A phenylalanine in a surface loop is the most distinctive residue of this site on a predicted DNA-binding protein of the MmcQ/YjbR family from Chitinophaga costaii. Around it lie methionines, a histidine and lysines, offering a nanobody both nonpolar and charged surfaces. All structures and outcomes here were computed from models of the interface, and none was measured.

Target sequence: MLSKNNSYEPITLTEKGRVFPPGFFMPTTHPRLPPLAIPLLQNRAPCRTLPAMNIEAFQQYCSSLKGVTEEFPFGENTLVYKVAGKMFVLTDIDTFESINLKADPEEVIERQERYSSVTPGYHMNKKYWITVETNGDVPNKILQEWIKQSYDLVVSKLPRKDREQL

Starting nanobody: QVQLQESGGGLVQAGGSLRLSCAASGSIFTFDERGWYRQAPGKEREFVAGIKSDGKTTYADSVKGRFTISRDNDTVYLQMNSLKPEDTAVYYCAALDFNEDNDDDLTIYWGQGTQVTVSS

A model of the two together, with the target as the first chain:
């Protein structure tokens, strides 16, 4: 089997830095943050292939991770999960057609090559982010592992003090 | 630097219509979502309408069927029909940007606001 180019064209993604608001006014602190204090959920179908991950299972899994907050930073539909203030996964809660999650750059490329449902992170730093269709060729177990790996990647970059407080 | 500027606000009688515009200028980014919020006196700012880069739209329950968000390149519009006195507020356009050098964070850009007043 031939690997095509196998080189990741070294795309230095455009670094669109955070800009200061002009003459600024900070709006109210109001994204709606329903605290989802959900107990640990293991979404186990009867020992066989699980059904496609649904939004409720996604929310329960993300909320089961230590130190996670659920946020709606923009409107009522963009659902973001953060650990220690850093996002690791996000989706549109109403459609739930895809999720965006973080991975090491090597995994970002490998996952896109292996699965047709995986594309570069839409409107995100494509070196570290992918978009994964929730009803595509990525099995639920793998998708759940990838969510955990995104969480772990973010945690690994936290200052040691913050990491130990999780 | 990204700057958002609203226009089109004003005074209108109940039942009337207004069309708000939000122009983006400065460093041009592709935004994941653009939208409108509003803030009435003594109340917290609340979501009104949003439009994603793929054209999908969302609305607060209080404005569904009366307001329409649309986008033409860098300009976002809010068509407001059947206006009610309770729609009186300062309307802010906003843009959500996930695409930045610290990929563990996000930025919301806000406009300066435009006053909409609906008289009975």
């Amino acid at each position: 089997m031939l690997s095509k180019n196998n080189s990741y064209e070294p795309i230095t993604l455009t670094e669109k830095g955070r800009v200061f608001p002009p003459g600024f006014f900070m709006p109210t602190t109001h994204p709606r943050l329903p605290p989802l204090a959900i107990p640990l959920l293991q979404n186990r179908a009867p020992c066989r292939t699980l059904p496609a991950m649904n939004i409720e299972a996604f929310q329960q899994y993300c909320s089961s991770l230590k130190g996670v907050t659920e946020e709606f930073p923009f409107g009522e539909n963009t659902l973001v999960y953060k650990v220690a203030g850093k996002m690791f996964v996000l989706t549109d809660i109403d459609t739930f057609e895809s999720i965006n999650l973080k991975a090491d750059p090597e995994e970002v490329i490998e996952r896109q090559e292996r699965y047709s449902s995986v594309t570069p992170g839409y409107h995100m730093n494509k070196k570290y982010w992918i978009t994964v269709e929730t009803n595509g060729d990525v099995p639920n177990k793998i998708l759940q592992e990838w969510i955990k790996q995104s969480y772990d990647l973010v945690v690994s970059k936290l200052p040691r003090k913050d990491r130990e407080q999780l | 630097q990204v700057q958002l500027q609203e226009s089109g606000g004003g005074l209108v009688q109940a039942g009337g219509s207004l069309r708000l515009s939000c122009a983006a200028s400065g460093s041009i980014f592709t935004f994941d979502e653009r939208g409108w919020y509003r803030q009435a006196p003594g109340k917290e700012r609340e979501f009104v309408a949003g439009i994603k880069s793929d054209g999908k739209t969302t609305y607060a329950d209080s404005v569904k069927g009366r307001f329409t968000i649309s986008r033409d390149n860098d300009t976002v519009y809010l068509q407001m029909n059947s206006l009610k006195p309770e729609d009186t507020a300062v309307y802010y356009c906003a843009a959500l940007d996930f695409n930045e050098d610290n990929d563990d964070d996000l930025t919301i850009y806000w406009g300066q606001g435009t006053q909409v007043t609906v008289s009975s």

Numbering is sequential along each chain, rather than by an antibody scheme. At the start, the nanobody surrounded that phenylalanine, target F74, with E33, Y37, A94, L96 and I108. Each step changed the nanobody and was compared with the parent sequence, the best design up to that point.

## Step 1: Two aliphatic residues

In I28->E + L106->I, the CDR1 isoleucine had no steady contact, while the CDR3 leucine lay against target P73 and M87. The variant was far less likely to bind, by the model, and had no reliable pose. Branching nearer the backbone may have fitted poorly at 106, though the new charge at 28 could also have been responsible.

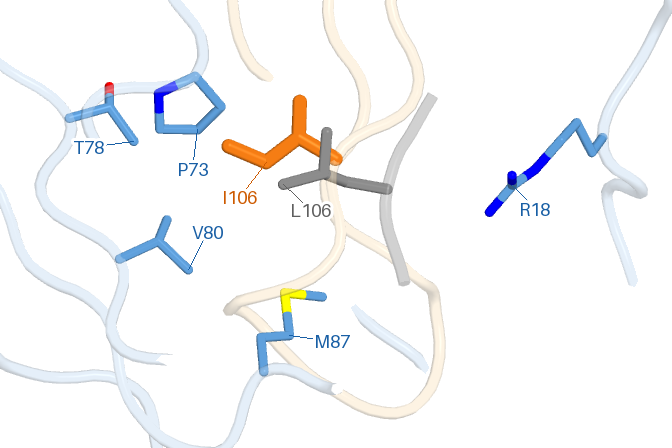
L106->I is overlaid on the parent pose near target P73 and M87, with the old side chain gray, the new one orange and target residues blue. In every panel, a dashed line is a polar contact in that particular model; the description keeps to bonds found in a majority of the models.

## Step 2: A serine and an isoleucine

S53->G + I108->V shortened a CDR2 serine that hydrogen-bonded to target Y122 and H123, and a CDR3 isoleucine resting on target F74. The model judged binding more likely, and this became the parent sequence.

The pose shifted: V108 still met F74, G53 only grazed Y122, and nanobody T30 and D103 lost their packing against target H123 and Y128, respectively. These losses do not explain the gain, although smaller side chains may have let the nanobody settle differently.

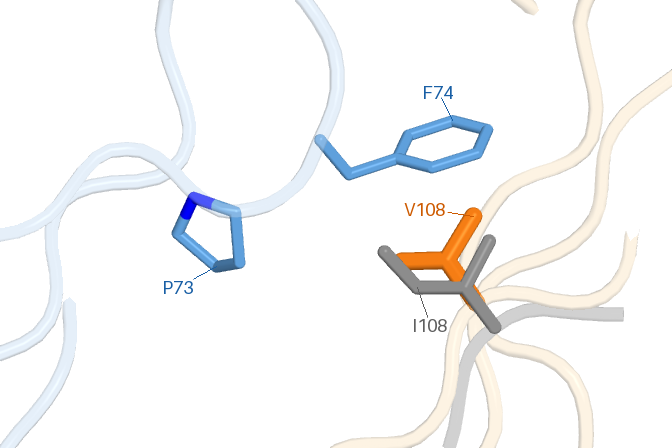
I108->V is shown beside target P73 and F74.

## Step 3: A glycine and two aspartates

G35->K + D103->G + D104->Y replaced a CDR1 glycine at the edge of target F74 and two CDR3 aspartates salt-bridged to target K102. D104 also lay against target K86 and shared a backbone hydrogen bond with M87. Predicted binding became far less likely, with no dependable placement. Removing two negative charges opposite lysines was a plausible cause, as was crowding by the new lysine.

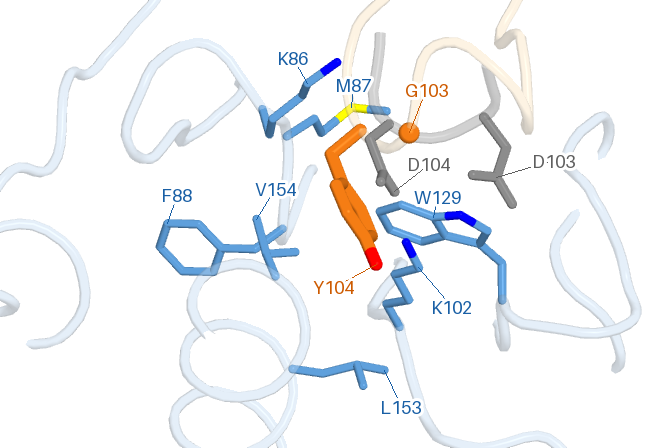
D103->G + D104->Y is overlaid on the parent pose near target K86, M87 and K102.

## Step 4: Exchanging rings

F29->H + F31->H + L96->F altered two CDR1 phenylalanines and a CDR3 leucine. F29 had no steady partner, the backbone of F31 hydrogen-bonded to target H123, and L96 pressed on target F74. The model found this variant far less likely to bind and could not place it confidently. A ring at 96 may have crowded F74, or the more polar histidines may have unsettled CDR1.

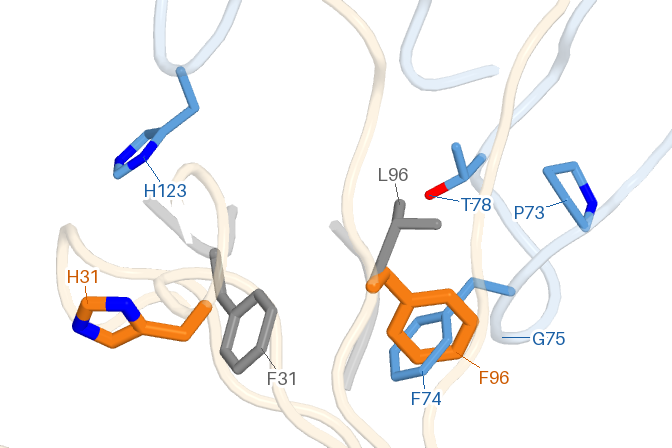
L96->F + F31->H is overlaid on the parent pose near target F74 and H123.

## Step 5: Larger nonpolar side chains

Before E33->F + A95->I + N102->L, E33 in CDR1 lay against target F74 and hydrogen-bonded to T78. In CDR3, A95 and N102 only brushed target F74 and K86, respectively. Binding was far less likely by the model, and no convincing pose emerged. Phenylalanine could not supply the glutamate's hydrogen bond, and the added bulk may have been hard to accommodate.

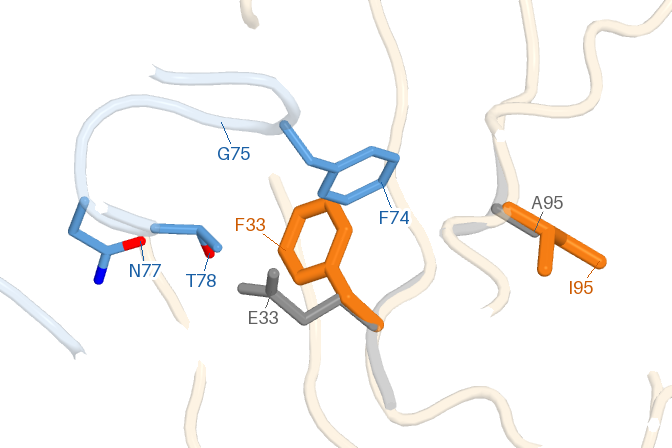
E33->F + A95->I is overlaid on the parent pose near target F74 and T78.

## Step 6: A leucine and a proline

F29->L + E100->P involved a CDR1 residue without steady contacts and a CDR3 glutamate that skimmed target N125. The pair left the nanobody far less likely to bind in the model, without a trustworthy pose. Such sparse contacts offered little explanation, though proline restricts the backbone and might have reshaped CDR3.

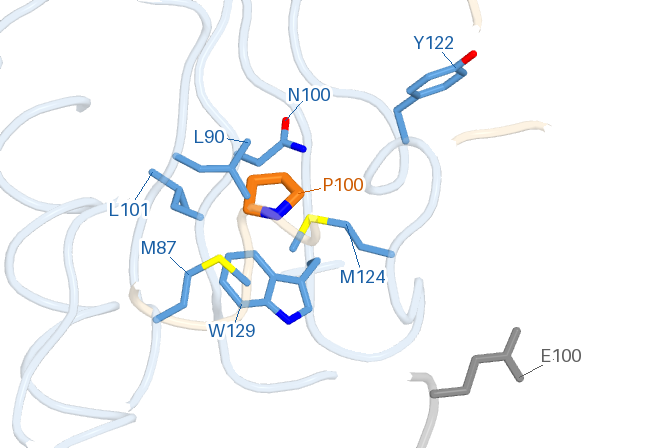
E100->P is overlaid on the parent pose near target M124 and W129.

## Step 7: An isomer and an amide

L96->I + E100->Q changed the leucine against target F74 and the glutamate just reaching target N125. Conservative as both changes were, the model rated binding far less likely and gave no reliable arrangement. Position 96 may have required leucine's shape, or the charge at 100 may have mattered, since steps 6 and 7 both removed it.

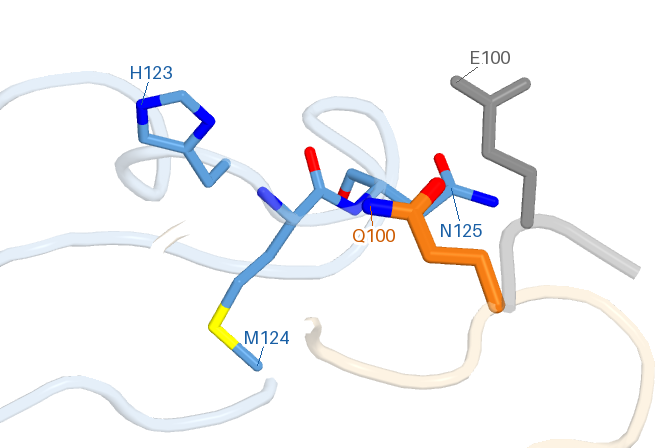
E100->Q is overlaid on the parent pose near target H123, M124 and N125.

## Step 8: A threonine and a phenylalanine

In T30->N + F98->M, the CDR1 threonine lightly touched target H123, while the CDR3 ring nestled against target M87, L90 and M124. This combination was far less likely to bind, by the model, and its pose was uncertain. Methionine preserved nonpolar character and threonine had contributed little contact, so the cause was unclear.

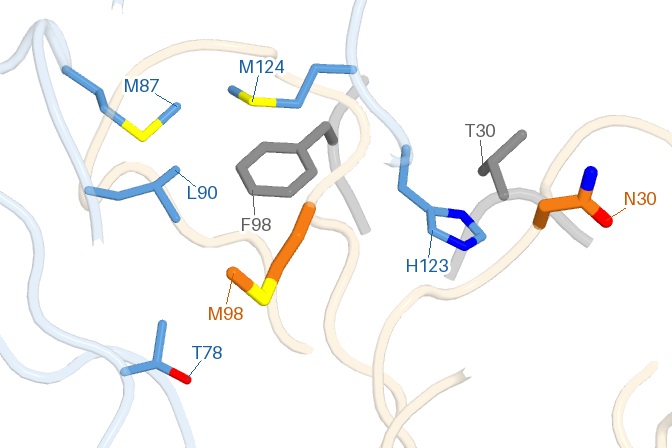
F98->M + T30->N is overlaid on the parent pose near target M87, L90, H123 and M124.

## Step 9: Neighboring acids

D32->E + E33->N lengthened one CDR1 side chain and shortened the next. D32 had rested on target Y122 and H123, and E33 had contacted target F74 and T78. The predicted likelihood of binding fell sharply, and no credible pose remained. Asparagine may have been too short to reach T78, which would fit step 5 in suggesting a role for that hydrogen bond.

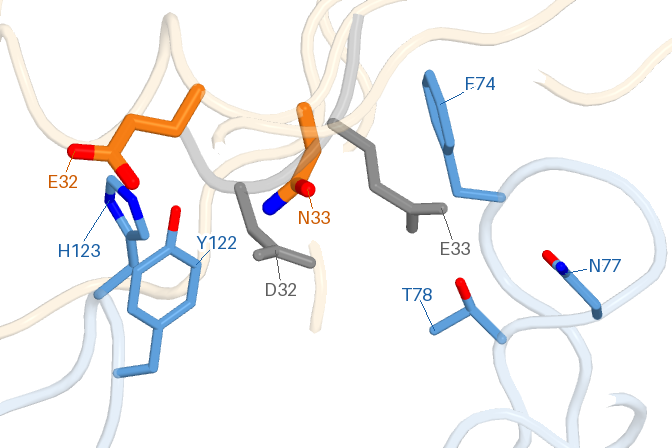
D32->E + E33->N is overlaid on the parent pose near target F74, T78, Y122 and H123.

## Step 10: Charge and branching in CDR3

D103->S + L106->I replaced an aspartate paired with target K102 and a leucine lying against target P73, V80 and M87. The model made binding far less likely and settled on no pose. Lost charge, as in step 3, or altered branching, as in step 1, could each have accounted for this.

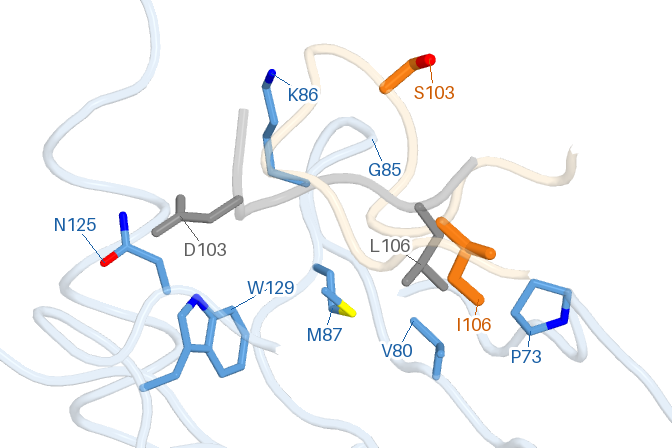
D103->S + L106->I is overlaid on the parent pose near target P73, V80, K86 and M87.

## Step 11: Moving bulk within CDR3

F98->A + L106->F removed the ring contacting target M87, L90 and M124, and introduced one where leucine met target P73, V80 and M87. By the model, the result was far less likely to bind and lacked a secure placement. Alanine probably left nonpolar surface uncovered, while phenylalanine may have overfilled the space at 106.

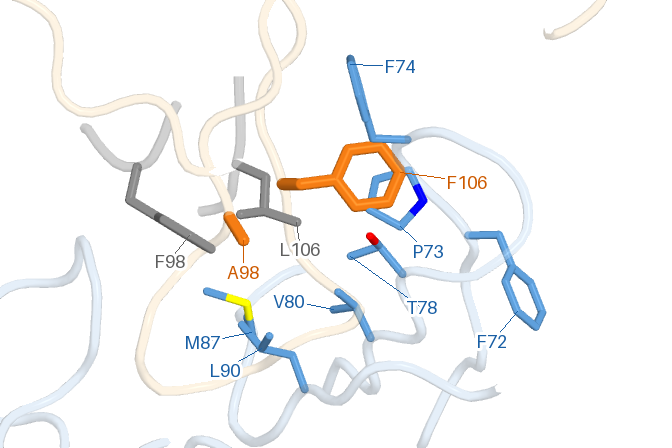
L106->F + F98->A is overlaid on the parent pose near target P73, V80, M87 and L90.

## Step 12: Two aspartates and an asparagine

D32->L + D97->S + N102->G changed the CDR1 aspartate against target Y122 and H123, along with two CDR3 residues. D97 had no steady contact, and N102 grazed target K86. The model found this variant far more likely to bind, and it became the parent sequence.

L32 packed against target H123 and M124, while S97 and G102 made no steady contacts. In CDR2, K52 gained a hydrogen bond to target N77, and K56 a salt bridge to target E97. Leucine plausibly suited the ring and methionine better than an acid did, but the three changes were never separated.

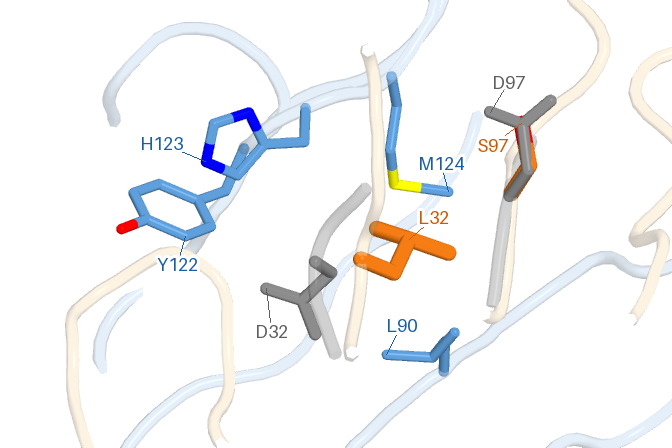
D32->L + D97->S is shown with target Y122, H123 and M124.

## Step 13: Positions 30 and 98

T30->G + F98->M acted on a threonine now resting against target H123 and a ring contacting target M87, M124, N125 and W129. Binding became more likely, by the model, and both changes were carried forward.

G30 hardly reached H123, and M98 kept the ring's partners except M87. Nanobody F29 gained a backbone hydrogen bond to target H123 and packing on N125, and D104 also hydrogen-bonded to N125. Nanobody L32, E100 and L106 lost packing on target M124, N125 and P73, respectively. Glycine may have let CDR1 approach more closely. Since F98->M also appeared in step 8, its effect seemed to depend on the surrounding sequence.

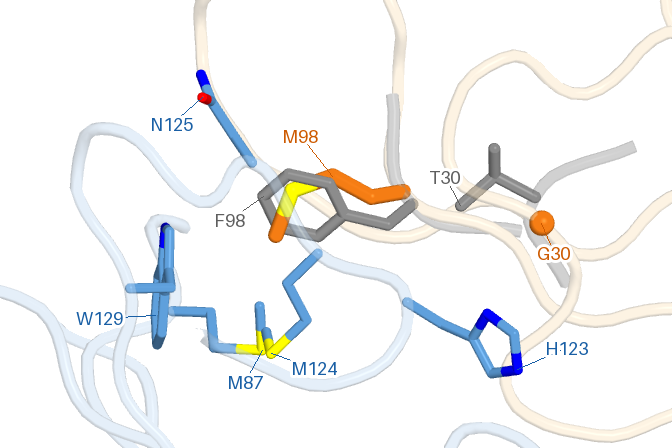
F98->M + T30->G is shown with target H123, M124, N125 and W129.

## Step 14: Adding and removing a tyrosine

G30->Y + Y59->K replaced the glycine near target H123 and a CDR2 tyrosine just touching target E76. The model considered this variant less likely to bind, so the parent sequence stayed.

In a shifted pose, Y30 covered target H123, M124 and N125, but nanobody F29 lost its contacts with all three. K59 only grazed E76. CDR3 gained contacts with target P73 and M87, including a backbone hydrogen bond. The tyrosine may have displaced F29 from a more favorable fit.

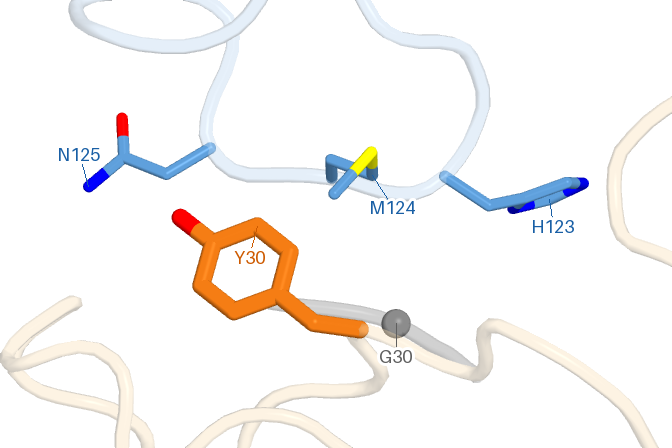
G30->Y is shown near target H123, M124 and N125, with the parent overlaid on the new pose.

## Step 15: Positions 96 and 98

L96->F + M98->E replaced the leucine on target F74 and the methionine against target M124, N125 and W129. Modelled binding was far less likely, with no reliable pose. The ring may have crowded F74, as suspected in step 4, and glutamate would have brought charge onto a largely nonpolar patch.

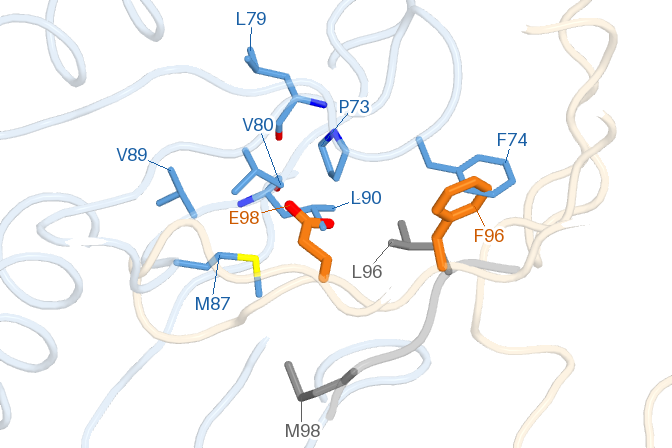
M98->E + L96->F is overlaid on the parent pose near target F74, M87 and L90.

## What the predictions favor

The best design came from step 13 and carried T30->G + D32->L + S53->G + D97->S + F98->M + N102->G + I108->V. By the model, it was far more likely to bind than the start, and its interface was confidently predicted.

Final nanobody: QVQLQESGGGLVQAGGSLRLSCAASGSIFGFLERGWYRQAPGKEREFVAGIKGDGKTTYADSVKGRFTISRDNDTVYLQMNSLKPEDTAVYYCAALSMNEDGDDDLTVYWGQGTQVTVSS

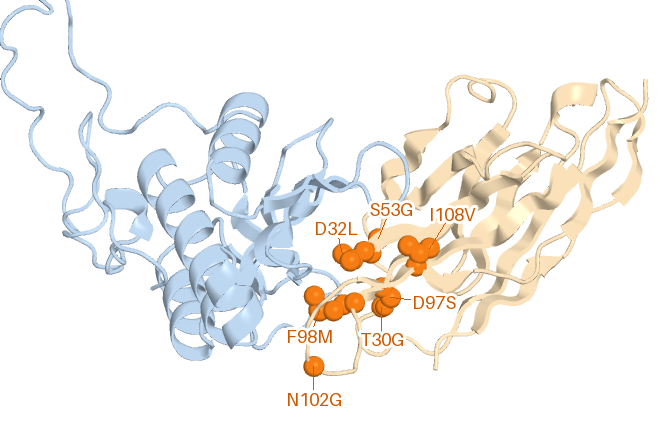
The final complex is shown with the target pale blue, the nanobody pale orange and side chains differing from the start as orange spheres.

The predictions favor enclosing target F74 with nanobody E33, Y37, A94, L96 and V108, with E33 also hydrogen-bonding to target T78 and framework F47 lying on target G75 and E76. Along target H123, M124, N125 and W129, they favor nonpolar F29, L32 and M98, with glycine at 30 leaving room. Nanobody L106 covers target M87, and the backbone at 53 and 54 hydrogen-bonds to target Y122.

Complementary charges complete the modelled interface: nanobody D103 and D105 face target K86, D104 faces K102, and nanobody K52 and K56 pair with target D92 and E97.

The predictions argue against reshaping the leucines at 96 and 106, replacing the acids at 33, 100, 103 and 104, adding bulk at 30, or placing alanine or a charge at 98. Because changes always came in groups, these cautions are inferences about each position.